User: The target is the putative RNA binding protein YcfA (HicA-like mRNA interferase family) from Methanomicrobiaceae.

Target sequence: MPGRKPVSGETVIKILSKEYGFTVSGRSGSHVRLSKETPAGKVGTVVPLHRELKTGTLRGVLKLAKIDPDDFAQYL

Starting nanobody, numbered sequentially: EVQLVESGGGTVQPGGSLRLSCEVSGTISNIRRMGWDRQAPGKQRELVATIDRGGITEYADSVKGRFAISRDKDKNTVYLEMNNLKPEDTAVYYCDVLAANGNFWSSERSWGQGTQVTVSS

A model of the two together, with the target as the first chain:
């Protein structure tokens, strides 16, 4: 991942909402649920509100959201 | 708030092509996703194509390979290229826009007035 800087949960939520069209659909403590309606159905993911997400956590968020990590990285 | 103006509908024979356009005005910096719905007589409105701000496109199975959605980066205009049209594609097509509603936590979905597409022999 080029430019390896810490990425917060809030930053991930903002990018998913602004650039990929996800909407916040719920919260449970430190976890925020996002979803998006698509022609093929609903896509969802969950983002922990940590100040710094570990790389594995971010990769998991993006996998569930069906987003290419390299495409996502252009907004970091 | 956003305002949506569709154009490009019409009547074509099966196998024909049409290009729909939707011009979006108003609070443009807050647009998160653009797309097209359609509603045929007696059927529910269905979402047929979307393009998000990041450029990812998605299509309903019934239109994959025949329809292509795109947007103009410098304008807030979304297009739907419709090729190899079939009678079952006959419907009113609506521009479909998802925008922020005050902050990044909330959003509002808007539709245009629609443009008629008729595919008949």
């Amino acid at each position: 991942m080029p430019g390896r800087k810490p990425v917060s949960g809030e930053t991930v939520i903002k990018i998913l909402s602004k650039e990929y069209g996800f909407t916040v659909s719920g919260r449970s403590g430190s976890h925020v649920r996002l979803s998006k309606e698509t022609p093929a159905g609903k896509v969802g993911t969950v983002v922990p509100l940590h100040r710094e997400l570990k790389t594995g956590t971010l990769r998991g968020v993006l996998k569930l959201a069906k987003i290419d990590p390299d495409d996502f990285a252009q907004y970091l | 708030e956003v305002q949506l103006v569709e154009s490009g509908g019409g009547t074509v024979q099966p196998g024909g092509s049409l290009r729909l356009s939707c011009e979006v005005s108003g609070t443009i910096s807050n647009i998160r996703r653009m797309g097209w719905d359609r509603q045929a007589p007696g059927k529910q409105r269905e979402l047929v194509a979307t393009i998000d701000r990041g450029g990812i496109t998605e299509y309903a199975d019934s239109v994959k390979g025949r329809f292509a959605i795109s947007r103009d980066k410098d304008k807030n205009t979304v297009y739907l290229e419709m090729n190899n049209l079939k009678p079952e594609d006959t419907a009113v097509y609506y521009c479909d826009v998802l925008a922020a509603n005050g902050n990044f936590w909330s959003s509002e979905r808007s539709w245009g007035q629609g443009t008629q597409v008729t595919v008949s022999s």

Reply: All structures and binding effects here are model predictions, not experimental findings.

User: Is p.Asp52Lys + p.Tyr59Leu + p.Trp105Phe worth making in the binder? Asp52 contacts target Tyr20 and salt-bridges Lys36, Tyr59 grazes Pro39, and Trp105 lies against Ile13 and Val24.

Reply: Probably not; binding is predicted to fall. No reliable pose emerges. Lys52 might repel target Lys36, but no single change can be blamed.

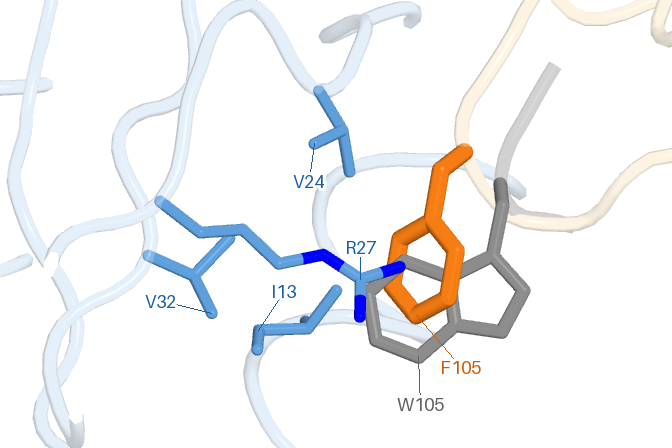
Overlaid on the earlier pose, p.Trp105Phe appears near target Ile13 and Val24, with the old side chain gray, the new orange and target residues blue. The close-ups each come from a single predicted structure, whose polar contacts are dashed; a bond that most other predictions lack is treated as absent in the text.

User: How does p.Arg33Leu + p.Thr50Ile + p.Glu58Leu stack up against the incumbent? Arg33 hydrogen-bonds to target Glu37's backbone, Thr50 and Glu58 touch Pro39, and Glu58 hydrogen-bonds to Thr38.

Reply: Behind it in predicted binding, with an uncertain pose. Leucine side chains cannot form those hydrogen bonds, which may contribute.

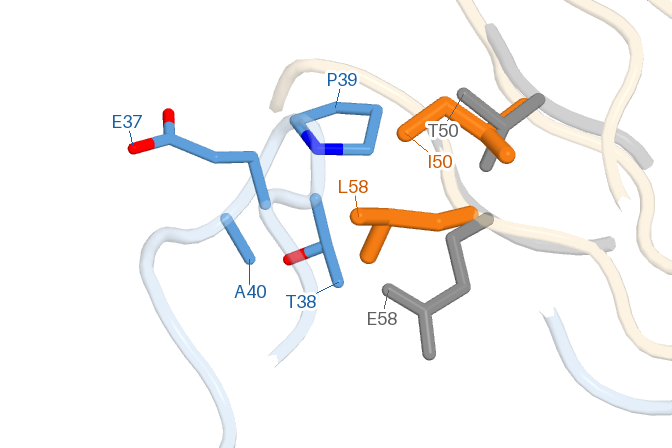
Changes p.Glu58Leu + p.Thr50Ile near target Thr38 and Pro39, overlaid on the earlier pose.

User: What is the impact of p.Ile56Lys? This CDR2 isoleucine rests against target Tyr20.

Reply: Predicted binding strength decreases, and the pose is unresolved. An aromatic ring plausibly prefers a branched hydrophobic neighbour to a flexible, charged one.

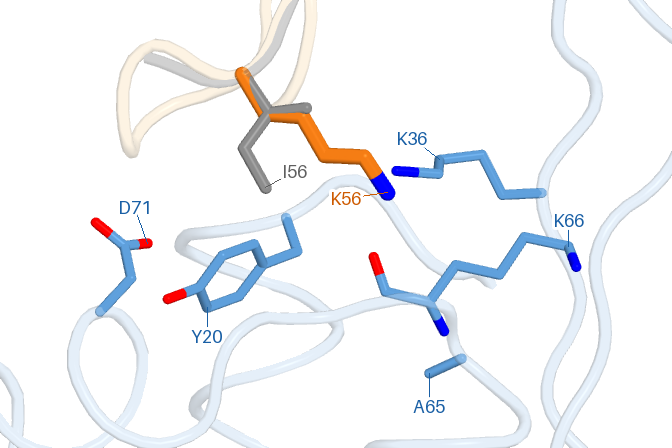
Change p.Ile56Lys near target Tyr20 and Lys36, overlaid on the earlier pose.

User: Should p.Gly54Pro be avoided? Gly54, in CDR2, shares a backbone hydrogen bond with target Glu19.

Reply: Not necessarily; it's predicted to be about neutral, so the incumbent stays. Proline, which lacks an amide hydrogen, loses that bond but touches target Glu19, Tyr20 and Tyr75, perhaps compensating.

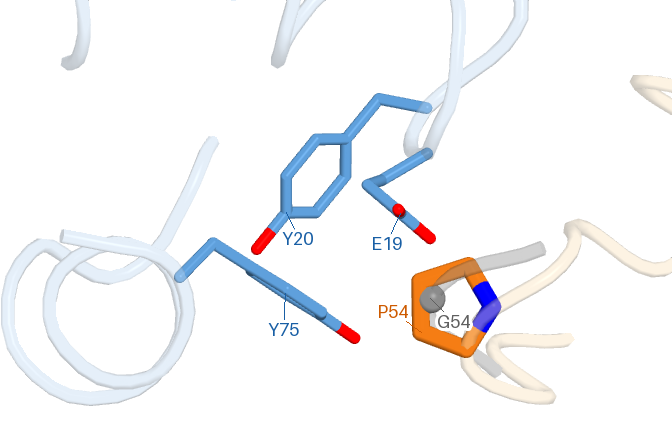
Change p.Gly54Pro with target Glu19, Tyr20 and Tyr75.

User: Is p.Leu98Phe a stronger or weaker binder than the incumbent? Leu98, in CDR3, sits against target Gly21.

Reply: Weaker, the predictions say, with no dependable pose. A rigid ring may fit this close to the target's backbone less well than leucine.

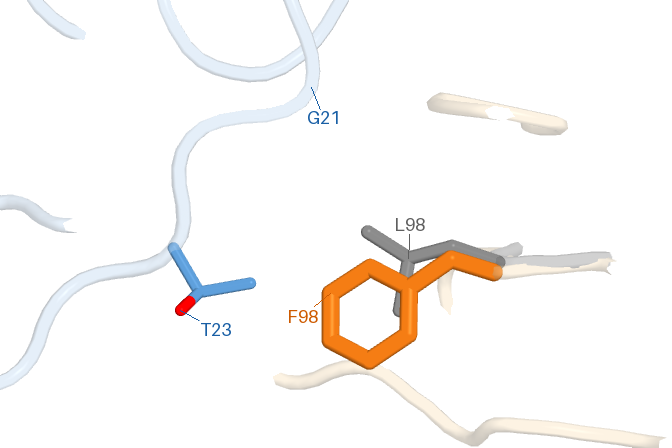
Change p.Leu98Phe with target Gly21 and Thr23.

User: I'm thinking about p.Thr50Ser, where CDR2 meets target Pro39. Worth it?

Reply: Probably not; a drop in binding is expected. The pose is uncertain, but serine lacks a methyl group that may help cover the proline ring.

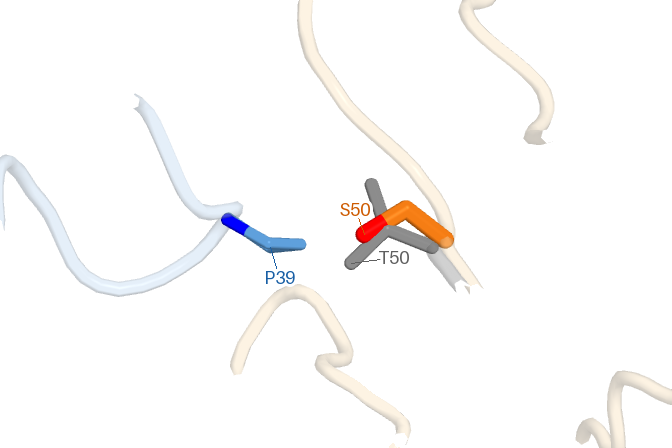
Change p.Thr50Ser beside target Pro39, overlaid on the earlier pose.

User: How does p.Asp52Asn compare with the incumbent? It alters the partner of target Tyr20 and Lys36.

Reply: Its predicted binding falls behind, and no clear pose forms. Asparagine keeps the shape but drops the charge, possibly losing the salt bridge with nothing in return.

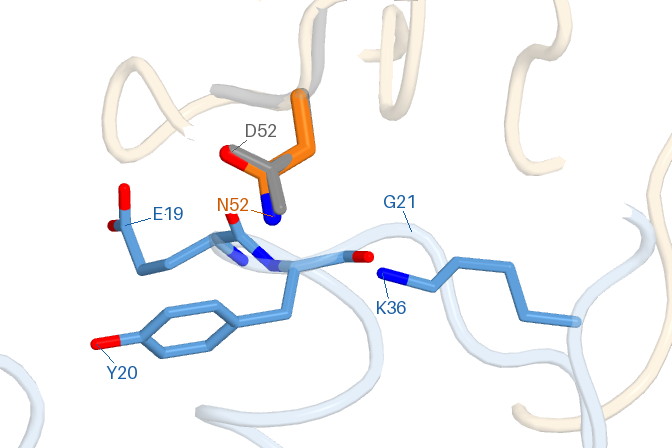
Change p.Asp52Asn near target Tyr20 and Lys36, overlaid on the earlier pose.

User: What does p.Arg33His + p.Asp52Arg + p.Gly54His do? The old residues bond with target Glu37, Lys36 and Glu19, respectively.

Reply: Computed binding decreases, without a trustworthy pose. Positive charge near target Lys36 and crowding at binder position 54 are both possible causes.

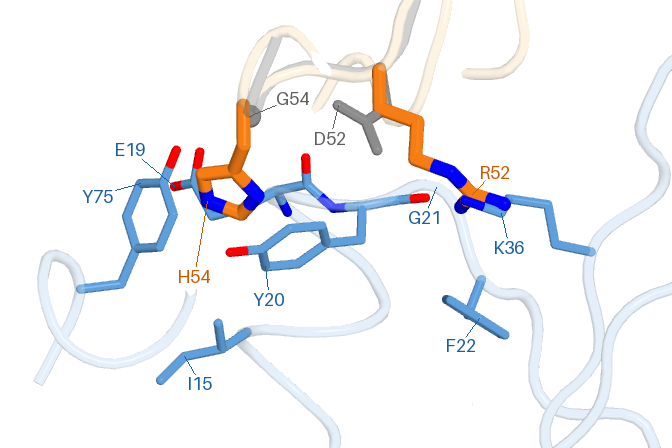
Changes p.Gly54His + p.Asp52Arg near target Glu19, Tyr20 and Lys36, overlaid on the earlier pose.

User: Should I avoid p.Arg53Lys? Arg53 touches target Lys18, despite their like charges, and holds Glu19 through a salt bridge and a backbone hydrogen bond.

Reply: Yes, predicted binding drops and the pose is doubtful. Charge alone seems insufficient; arginine's reach and broad guanidinium group may suit target Glu19 better.

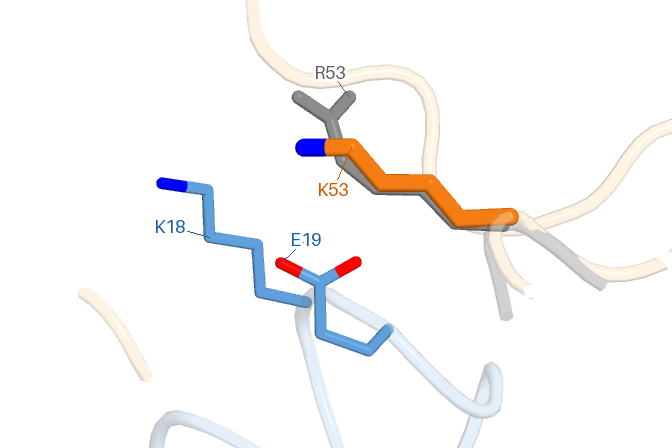
Change p.Arg53Lys with target Lys18 and Glu19.

User: Is p.Gly54Tyr, at the backbone link to target Glu19, stronger or weaker than the incumbent?

Reply: Weaker in the model, with no settled pose. Proline is tolerated here, so tyrosine may simply be too big.

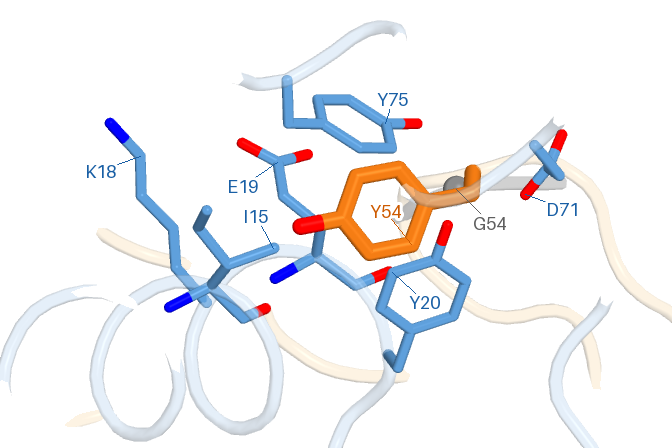
Change p.Gly54Tyr near target Glu19, Tyr20 and Tyr75, overlaid on the earlier pose.

User: Is p.Arg33Ala worth trying? This CDR1 arginine hydrogen-bonds to target Glu37's backbone.

Reply: Probably, yes. A gain in binding is predicted, making this the incumbent. Ala33 loses the bond and only brushes target Gly21, so the contacts don't explain the gain.

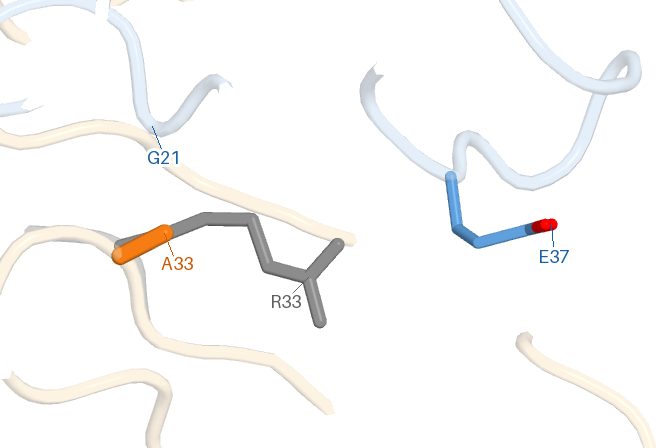
Change p.Arg33Ala with target Gly21 and Glu37.

User: How does p.Leu98Asn, at the contact with target Gly21, stack up?

Reply: Far behind the incumbent in predicted binding, with no reliable pose. Together with the phenylalanine result, this suggests both leucine's hydrophobicity and its shape matter.

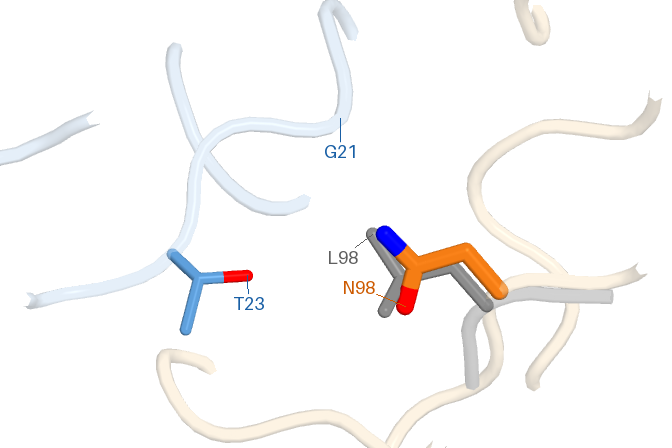
Change p.Leu98Asn with target Gly21 and Thr23.

User: Identify the impact of p.Gly54Ala, again at the backbone bond to target Glu19.

Reply: Predicted binding increases greatly, and this design becomes the incumbent. Ala54 keeps the bond and adds contact with target Tyr20 and Tyr75. Elsewhere, binder Phe104 reaches target Glu10, while binder Glu58 loses its hydrogen bond to Thr38. A methyl group probably supplies packing without proline's lost bond or tyrosine's bulk.

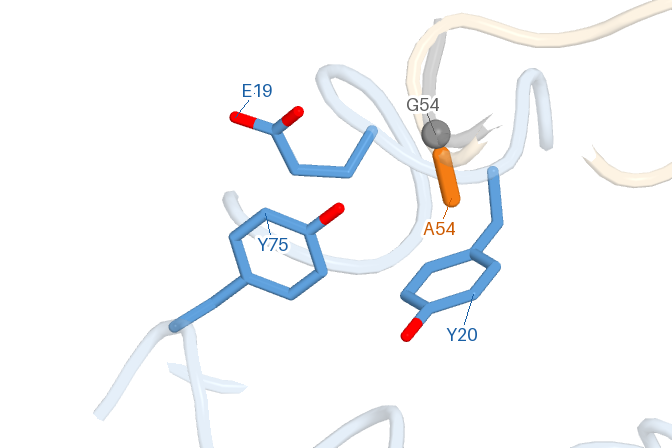
Change p.Gly54Ala with target Glu19, Tyr20 and Tyr75.

User: Should p.Ile28Val + p.Arg32Trp + p.Thr57Lys be avoided? Arg32, in CDR1, now lies against target Ser17 and Lys18; the others make no lasting contact.

Reply: Yes, predicted binding drops sharply, leaving no clear pose. Position 32 is a natural suspect, but this design cannot isolate it.

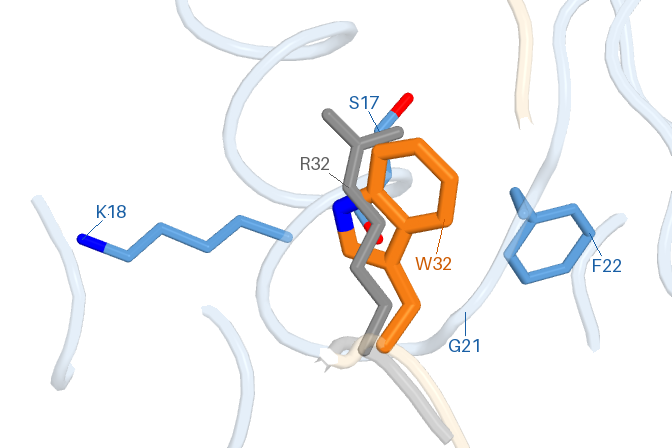
Change p.Arg32Trp near target Ser17 and Lys18, overlaid on the earlier pose.

User: And p.Arg32Trp alone, at that Ser17 and Lys18 contact: stronger or weaker?

Reply: Much weaker than the incumbent, by prediction. Trp32 touches the same target residues, so the contacts leave the loss unexplained.

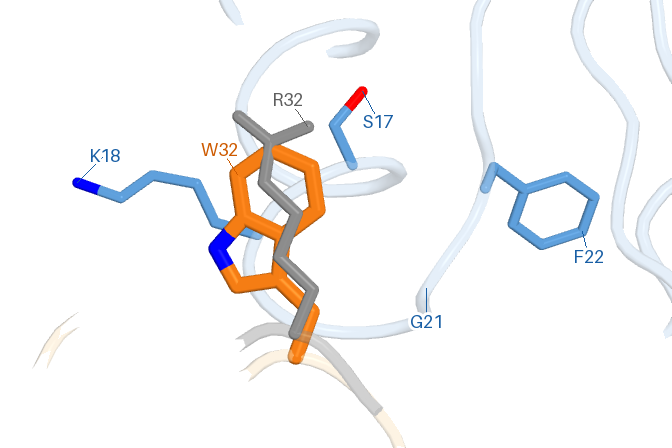
Change p.Arg32Trp with target Ser17, Lys18, Gly21 and Phe22.

User: Is p.Met34Asn + p.Asp52Thr + p.Glu108Val worth it? Only Asp52 steadily contacts the target, touching Glu19 and Tyr20 and salt-bridging Lys36.

Reply: Probably, yes. Binding is predicted to improve, and all three carry forward. Thr52 stays against target Tyr20 and hydrogen-bonds to Glu19's backbone, while binder Glu58 takes over the Lys36 salt bridge. Binder Ala54 gains packing with target Glu19, and Arg53 loses its backbone bond there. This rearrangement may make Asp52 dispensable, though Asn34 and Val108, still without steady contacts, could also contribute.

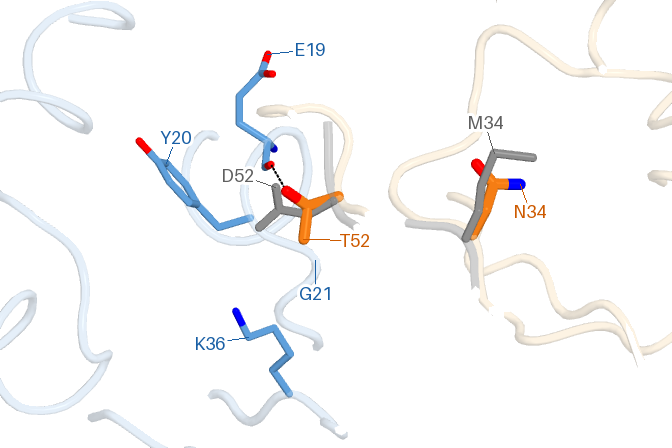
Changes p.Asp52Thr + p.Met34Asn with target Glu19, Tyr20 and Lys36.

User: How does p.Arg32Lys + p.Thr50Asn + p.Glu58Gly + p.Leu98Val compare? Arg32 touches target Ser17 and Lys18, Thr50 meets Pro39, Glu58 engages Lys36, Thr38 and Pro39, and Leu98 covers Gly21 and Thr23.

Reply: Far behind the incumbent in predicted binding. The pose shifts. Lys32 hydrogen-bonds to target Ser17 and Phe22's backbone, and Asn50 retains Pro39, but Gly58 loses the salt bridge and Val98 has no steady contact. Binder Leu47 also leaves target Glu37, and Phe104 leaves Glu10 and Ile13. These losses likely outweigh the new bonds.

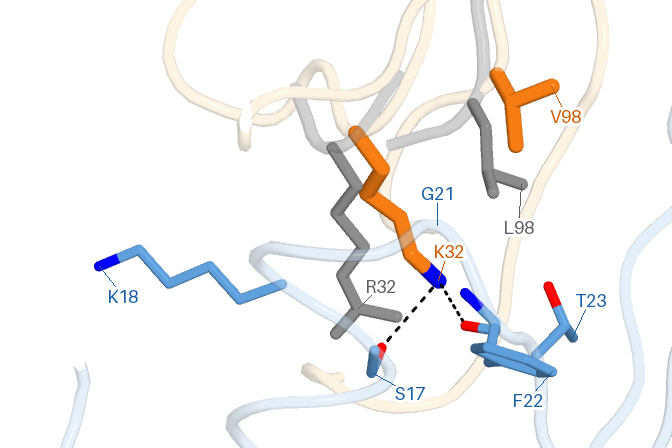
Changes p.Arg32Lys + p.Leu98Val with target Ser17, Gly21, Phe22 and Thr23.

User: What is the impact of p.Arg32Trp + p.Ala54Asn + p.Thr57Lys + p.Ala99Arg? Arg32 touches target Ser17 and Lys18. Ala54 bonds to Glu19's backbone and contacts Tyr20 and Tyr75. The others lack steady contacts.

Reply: Predicted binding increases, making this the incumbent. Trp32 now also reaches target Thr23. Asn54 gives up Tyr75 but adds another hydrogen bond to Glu19's backbone, as binder Thr52 loses its own. Lys57 and Arg99 make no steady contact. No change earns sole credit, and tryptophan's earlier loss suggests its effect depends on its surroundings.

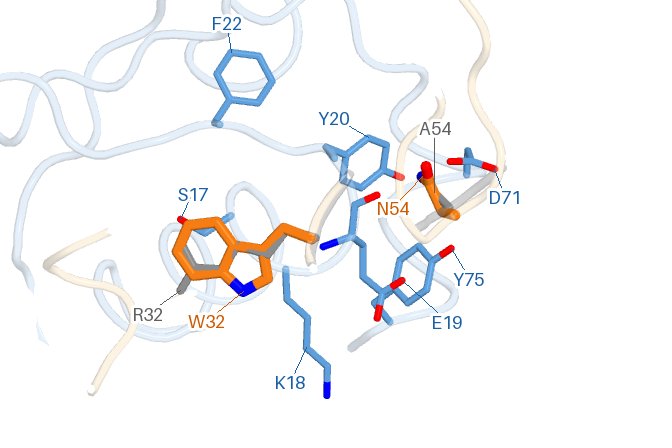
Changes p.Ala54Asn + p.Arg32Trp with target Ser17, Lys18, Glu19 and Tyr20.

User: Which design is best overall?

Reply: That last one, with a confidently modelled interface and predicted binding far above the start. It carries p.Arg32Trp + p.Arg33Ala + p.Met34Asn + p.Asp52Thr + p.Gly54Asn + p.Thr57Lys + p.Ala99Arg + p.Glu108Val.

Final sequence: EVQLVESGGGTVQPGGSLRLSCEVSGTISNIWANGWDRQAPGKQRELVATITRNGIKEYADSVKGRFAISRDKDKNTVYLEMNNLKPEDTAVYYCDVLRANGNFWSSVRSWGQGTQVTVSS

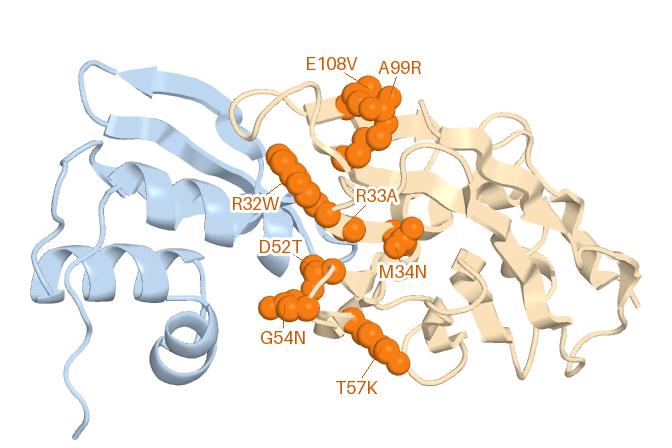
The final complex, with the target pale blue, the binder pale orange and changed side chains as orange spheres.

User: What does this target want from a binder?

Reply: The predictions favor a close CDR2 fit around target Glu19 and Tyr20: arginine at 53 for the salt bridge, a small residue that keeps the backbone bond at 54, and hydrophobic isoleucine at 56. Binder Glu58 pairs with target Lys36, accompanying threonine at 52, while Leu47 and Thr50 cover Pro39.

In CDR3, they favor leucine at 98 against target Gly21 and Thr23. Aromatic Phe104 and Trp105 lie against target Ile13, though neither is tested alone. In CDR1, alanine is favored at 33, and tryptophan at 32 only alongside its accompanying changes.

They disfavor serine at binder position 50, lysine at 53 or 56, tyrosine at 54, and phenylalanine or asparagine at 98. At 52, they disfavor a lone switch to asparagine and, less certainly, positive charge.